Scientist: How does a nanobody grip a helical surface where greasy leucines and aromatic rings sit beside charged carboxylates? The target is a DUF2605 domain-containing protein from Cuspidothrix issatschenkoi, possibly just one domain of it.

The target sequence is: MENSNLSNAQLLKVVLEPLLEDFQYWFDHYEQILENEKIQFMSENEQFDLMQRVKTAKNQLITAKMLFAATNEQAGIDMTTVTSWHQLVTECWSVGMRLGLSKESSSI

The starting nanobody is: EVQLVESGGGLVQAGGSLRLSCAASGSISGVLAMGWYRQAPGKQRVVVASILSGDGTLYSNSVKGRFTISRDNAKNTVYLQMNSLKPEDTAVYYCWLWKRRKPGYWGQGTQVTVSS

Colleague: It has to cover the nonpolar patches while leaving polar groups with partners or water. All structures and binding effects here are computed predictions, not experimental findings. Numbering is sequential along each chain, not by an antibody scheme.

Scientist: The first step changes binder aspartate 55 to glycine, in CDR2, where it has no lasting target contact. Stronger binder or weaker?

Colleague: Neither; predicted binding is equivalent, so the starting design stays. Glycine makes no steady contact either.

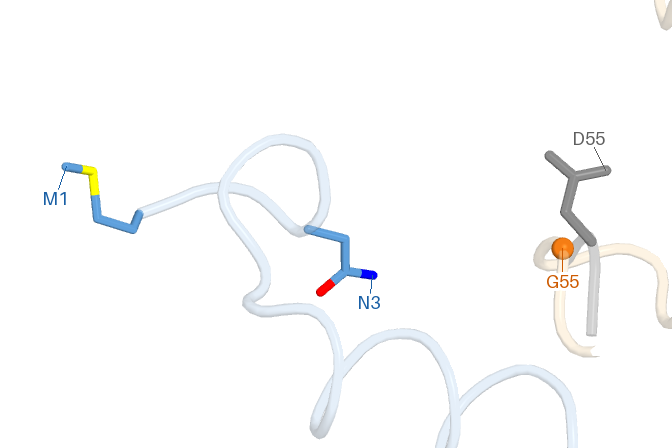
Aspartate 55 to glycine near target Met1 and Asn3, with the old side chain gray, the new orange and target residues blue. The close-ups each come from a single predicted structure, whose polar contacts are dashed; a bond that most other predictions lack is treated as absent in the text.

Scientist: In CDR3, Arg100 grazes target Pro18 and Asp22. Is arginine 100 to asparagine harmful or helpful?

Colleague: Very harmful in the prediction, and not kept. No reliable binding pose emerges, which such light contacts hardly explain.

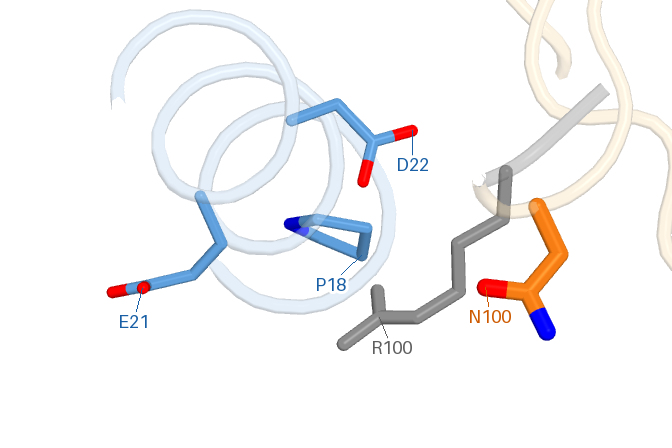
Arginine 100 to asparagine, with target Pro18, Glu21 and Asp22.

Scientist: And arginine 100 to glycine, at that same spot: worth it?

Colleague: Probably not; binding is predicted to fall sharply, again without a dependable pose. Arginine may supply useful positive charge near the target's acids, or support the loop's shape.

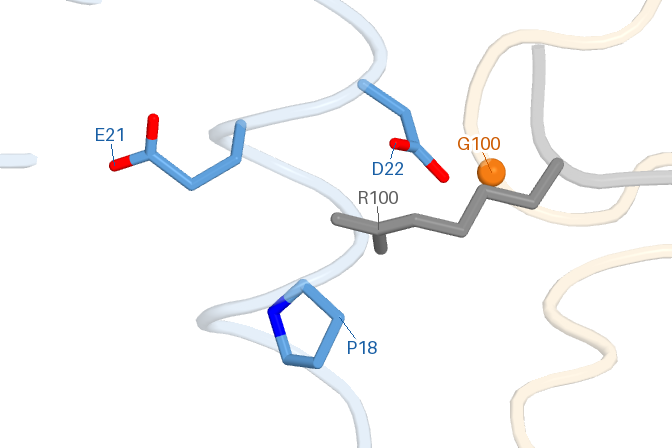
Arginine 100 to glycine, with target Pro18, Glu21 and Asp22.

Scientist: Next come leucine 52 to tryptophan and arginine 101 to methionine. Leu52 rests on target Val15 and Leu19. Arg101 meets target Asp22 through a salt bridge and a backbone hydrogen bond, and lies against target Tyr25. How does affinity change?

Colleague: It is predicted to drop steeply, so neither stays. The pose becomes uncertain. Crowding by tryptophan or the lost charge could be responsible.

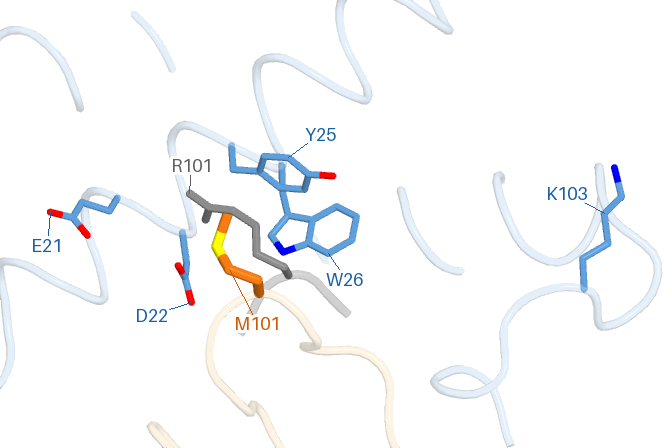
Arginine 101 to methionine, with target Glu21, Asp22, Tyr25, Trp26 and Lys103.

Scientist: Take leucine 58 to phenylalanine, tyrosine 59 to leucine, lysine 99 to valine and arginine 101 to tyrosine. Leu58 contacts target Met79, Tyr59 and Lys99 brush target Thr83 and Asp22 respectively, and Arg101 holds its salt bridge. Favourable?

Colleague: Neutral in the prediction, and not adopted. Phe58 adds target Thr83, Leu59 has no steady contact, and Val99 still brushes target Asp22. Tyr101 keeps the backbone bond and target Tyr25, while Arg100 takes over the salt bridge, perhaps compensating.

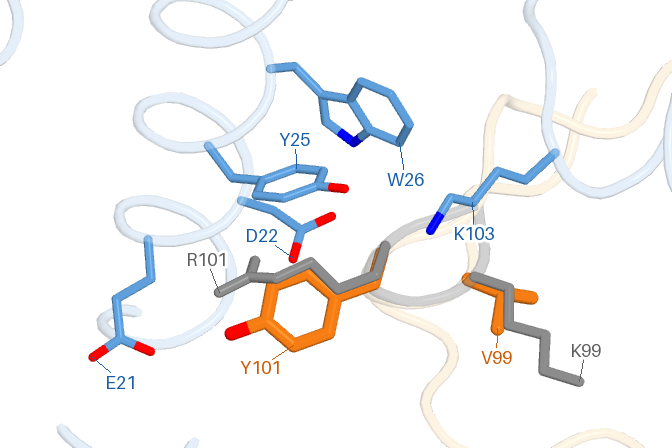
Arginine 101 to tyrosine and lysine 99 to valine, with target Glu21, Asp22, Tyr25, Trp26 and Lys103.

Scientist: What about aspartate 55 to serine with glycine 104 to phenylalanine? Asp55 has no steady partner, and Gly104, in CDR3, skims target Trp93. Stronger or weaker?

Colleague: Weaker, as modelled, so both go. Ser55 gains nothing, Phe104 only grazes target His86, Thr90 and Trp93, and binder Trp98 loses target Val89. The ring may disturb neighbouring packing.

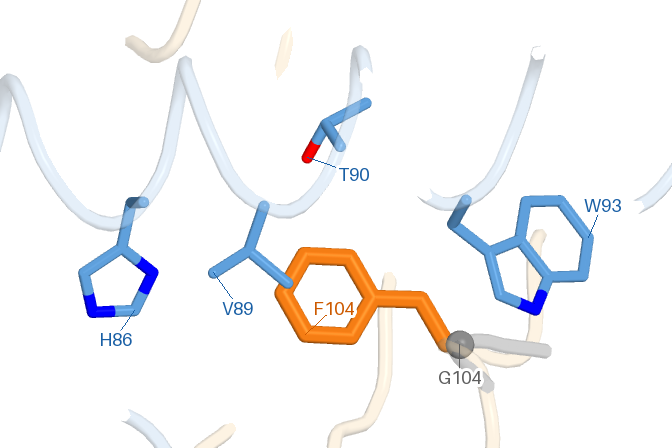
Glycine 104 to phenylalanine, with target His86, Val89, Thr90 and Trp93.

Scientist: Gly56, in CDR2, has no regular target contact. Is glycine 56 to valine harmful or helpful?

Colleague: Helpful, by prediction, and this becomes the best design so far. Val56 settles against target Val15, probably shielding nonpolar surface that glycine cannot reach.

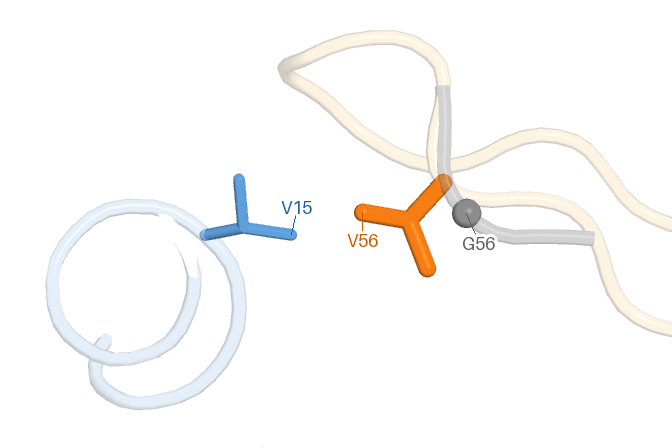
Glycine 56 to valine, with target Val15.

Scientist: Lys102, in CDR3, lightly touches target Trp26 and Trp93. Is lysine 102 to arginine worth it?

Colleague: Probably not; binding is predicted to fall, so lysine stays. Arg102 grazes only target Trp26. Binder Pro103 gains target Val89, but binder Trp98 loses both target tryptophans and Val56 loses target Val15. Despite the same charge, arginine seems to shift the fit.

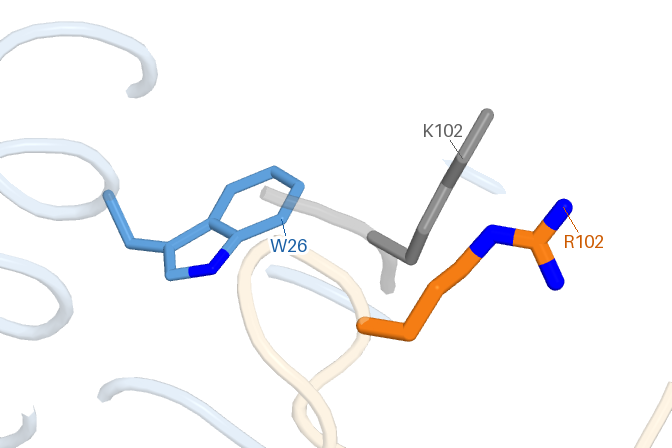
Lysine 102 to arginine, with target Trp26.

Scientist: Now leucine 58 to arginine, with arginine 101, proline 103 and glycine 104 each to leucine. Leu58 touches target Met79, Arg101 binds target Asp22, Pro103 lies on target Trp26 and Trp93, and Gly104 skims the latter. What happens to affinity?

Colleague: Predicted affinity falls greatly, with no trustworthy pose, and the set is dropped. Losing proline's rigidity, glycine's flexibility and a charge together may unsettle CDR3.

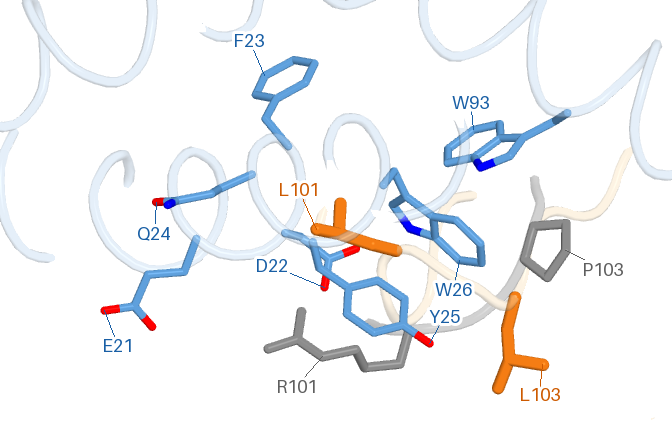
Arginine 101 and proline 103 to leucine, laid onto the earlier design's pose, with target Glu21 through Trp26 and Trp93.

Scientist: Pair leucine 58 to arginine with tryptophan 96 to tyrosine instead. Leu58 rests on target Met79, and Trp96 on target His86 and Trp93. Favourable?

Colleague: Neutral as computed, and not carried forward. Arg58 still contacts target Met79, plausibly through its hydrocarbon stem. Tyr96 keeps only target His86, and binder Trp98 loses target Trp26. Arg58 alone therefore seems unlikely to explain the previous result.

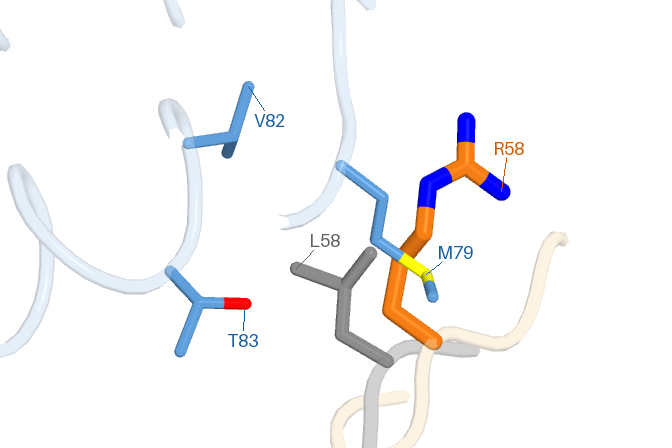
Leucine 58 to arginine, with target Met79, Val82 and Thr83.

Scientist: Consider arginine 100 to histidine and glycine 104 to methionine, which now just brush target Asp22 and Trp93 respectively. Stronger or weaker?

Colleague: Much weaker in the model, so neither stays. His100 hydrogen-bonds to target Asp22 and Met104 presses on target His86 and Trp93, but binder Trp98 loses target Trp26 and Val89. New contacts apparently need not repay lost charge or packing.

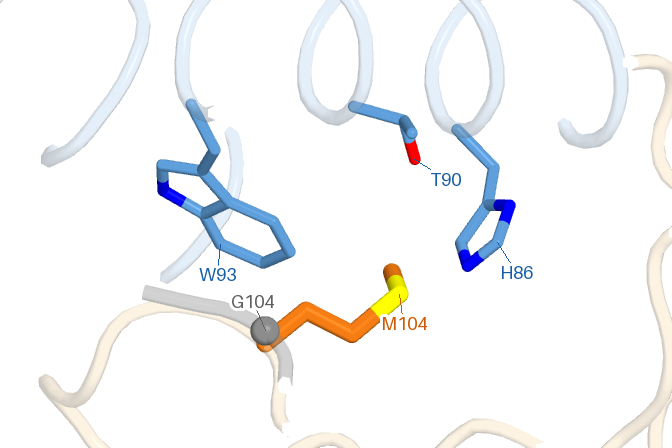
Glycine 104 to methionine, with target His86, Thr90 and Trp93.

Scientist: Next are leucine 52 to phenylalanine, tryptophan 96 to methionine, proline 103 to threonine and glycine 104 to histidine. On the target, Leu52 covers Val15 and Leu19, Trp96 covers His86 and Trp93, Pro103 covers Trp26 and Trp93, and Gly104 skims Trp93. Harmful or helpful?

Colleague: Predicted to be very harmful, and discarded. Phe52 trades target Val15 for His86, Met96 keeps only target Trp93, and His104 takes both target tryptophans as Thr103 recedes. Binder Arg101 loses its salt bridge and target Tyr25. No single replacement can be blamed.

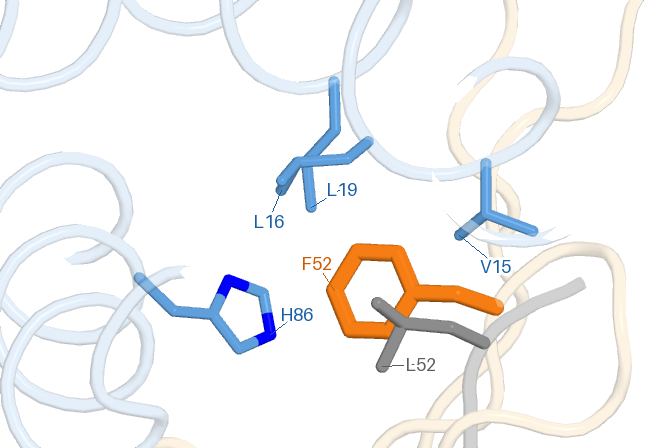
Leucine 52 to phenylalanine, with target Val15, Leu16, Leu19 and His86.

Scientist: Trp98, in CDR3, nestles among target Leu19, Asp22, Phe23, Trp26, His86, Val89 and Trp93, hydrogen-bonding to Asp22. Is tryptophan 98 to tyrosine worth it?

Colleague: Probably not; a loss of binding is predicted, so tryptophan stays. Tyrosine keeps the hydrogen bond but touches only target Leu19, Asp22 and Trp93. In this setting, the smaller ring seems to underfill the pocket.

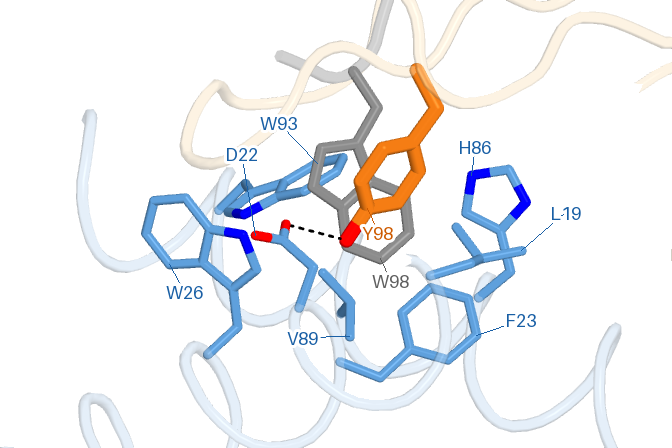
Tryptophan 98 to tyrosine, with target Leu19, Asp22, Phe23, Trp26, His86, Val89 and Trp93.

Scientist: In CDR2, Ser53 rests on target Val15 and Gly54 grazes it. How do serine 53 to proline and glycine 54 to leucine change affinity?

Colleague: They raise it in the prediction, giving a new best design so far. Pro53 keeps target Val15, and Leu54 covers target Leu11 and Val15. Proline may stiffen the loop while leucine buries greasy surface, though their shares are unknown.

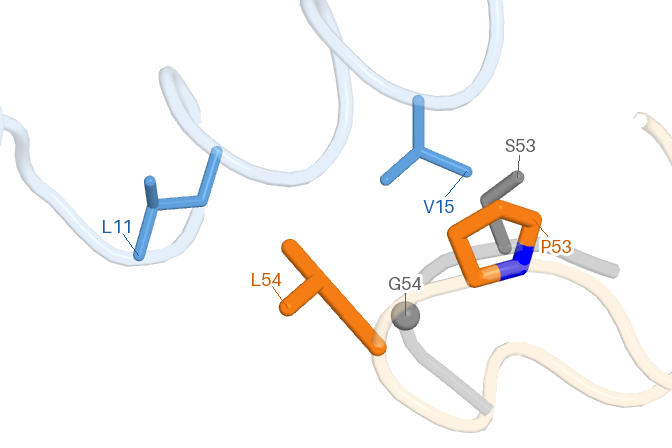
Glycine 54 to leucine and serine 53 to proline, with target Leu11 and Val15.

Scientist: On that design, Trp98 has the same partners except target Trp26. Is tryptophan 98 to tyrosine favourable here?

Colleague: No, strongly unfavourable as modelled, and not kept. Tyr98 hydrogen-bonds to target Asp22 and Trp26 but loses target Leu19, Phe23, His86 and Val89. Even a new salt bridge from binder Arg100 to target Asp22 apparently cannot offset that.

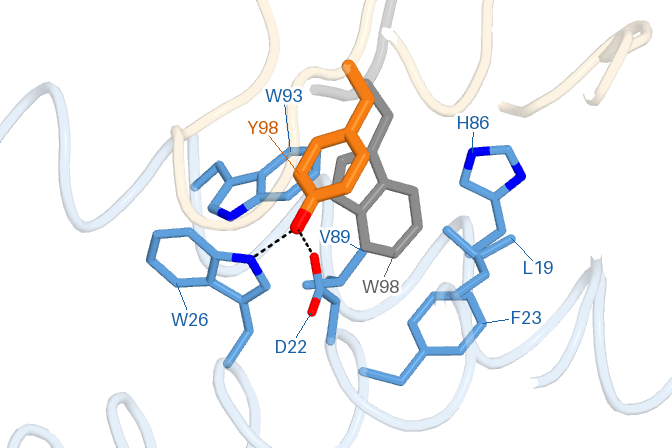
Tryptophan 98 to tyrosine, with target Leu19, Asp22, Phe23, Trp26, His86, Val89 and Trp93.

Scientist: Leu32, in CDR1, lies against target Pro18, Leu19 and Asp22. Does leucine 32 to arginine bind more strongly or more weakly?

Colleague: Far more weakly, by prediction, so leucine stays. Arg32 forms a salt bridge with target Asp22 and hydrogen-bonds to the target's Pro18 backbone. But leucine's packing goes, and binder Trp98 loses its hold on target Asp22, suggesting that arginine competes for that carboxylate.

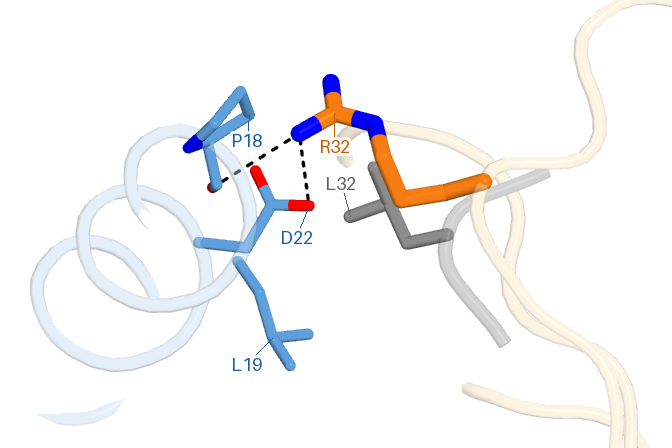
Leucine 32 to arginine, with target Pro18, Leu19 and Asp22.

Scientist: Combine isoleucine 28 to leucine, glycine 30 to asparagine, aspartate 55 to glycine and tryptophan 98 to tyrosine. The first three lack steady target contacts, and Trp98 occupies its pocket. Harmful or helpful?

Colleague: Predicted to be helpful, making this the best design so far. The first three still make no steady contact, yet Tyr98 now keeps the hydrogen bond and all of tryptophan's partners except target Val89. In the framework, Val47 gains a backbone hydrogen bond to target Gln87, Trp106 moves from target Thr90 to Met97, and Tyr37 releases target His86. The other replacements may reshape the loops so that tyrosine fits, but the contacts don't show how.

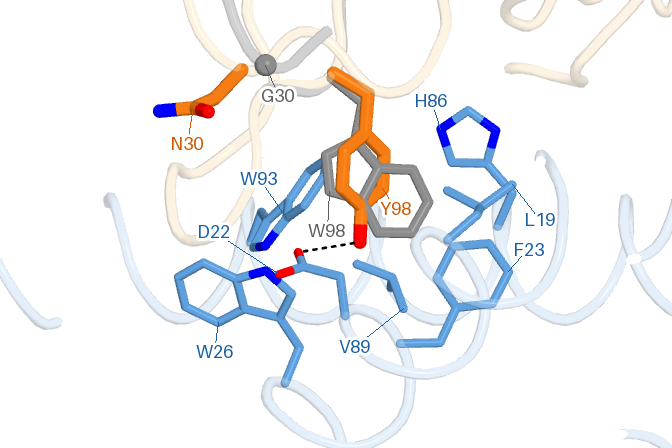
Tryptophan 98 to tyrosine and glycine 30 to asparagine, with target Leu19, Asp22, Phe23, Trp26, His86, Val89 and Trp93.

Scientist: Take proline 53 to serine, tyrosine 98 to tryptophan, lysine 99 to glutamine and glycine 104 to proline. Pro53 touches target Val15, Tyr98 fills the pocket, and Lys99 and Gly104 graze target Asp22 and Trp93 respectively. Worth it?

Colleague: Probably not; predicted binding falls, so none stays. The first three positions keep their contacts. Pro104 takes target Trp93 from binder Pro103, and binder Arg101 loses a salt bridge to target Glu21, perhaps because CDR3 bends differently.

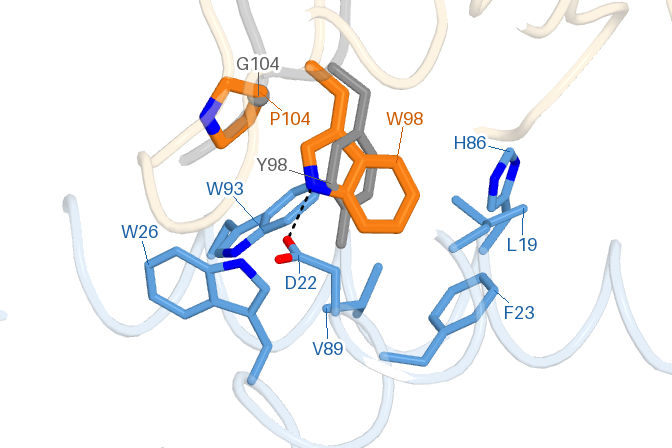
Tyrosine 98 to tryptophan and glycine 104 to proline, with target Leu19, Asp22, Phe23, Trp26, His86, Val89 and Trp93.

Scientist: Which design comes out best overall?

Colleague: The one carrying Leu28, Asn30, Pro53, Leu54, Gly55, Val56 and Tyr98. It is predicted to bind far better than the start, with a confidently modelled interface.

Its sequence is: EVQLVESGGGLVQAGGSLRLSCAASGSLSNVLAMGWYRQAPGKQRVVVASILPLGVTLYSNSVKGRFTISRDNAKNTVYLQMNSLKPEDTAVYYCWLYKRRKPGYWGQGTQVTVSS

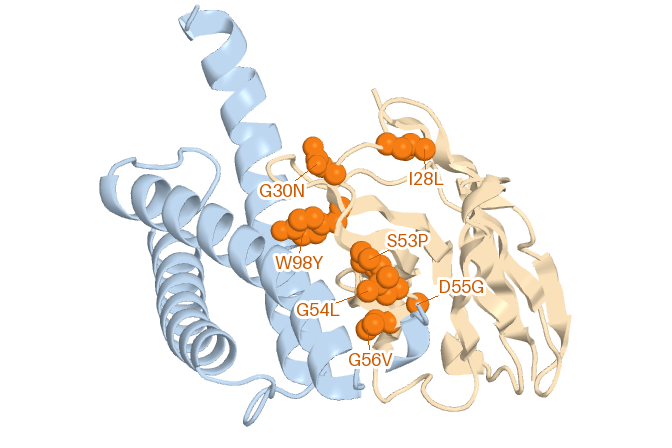
The final complex, with the target pale blue, the binder pale orange and side chains that differ from the start as orange spheres.

Scientist: So what does this target want from a binder?

Colleague: The predictions favor nonpolar CDR2 side chains at 52, 53, 54 and 56 around target Leu11, Val15 and Leu16, and leucine at 32 over target Pro18 and Leu19. They favor an aromatic hydrogen-bond donor at 98, reaching target Asp22 while filling the pocket by Phe23, His86 and Trp93. Tryptophan does better there unless tyrosine comes with its accompanying replacements.

Binder Arg101 pairs with target Glu21 and Asp22, Pro103 covers target Trp26 and Trp93, and Trp96 and framework Val47 meet target His86. Position 58 appears tolerant. The predictions argue against removing Arg100, putting arginine at 32 or 102, or trading pocket packing for extra polar bonds. Gly104 also looks best left alone, although it only ever changes alongside other residues.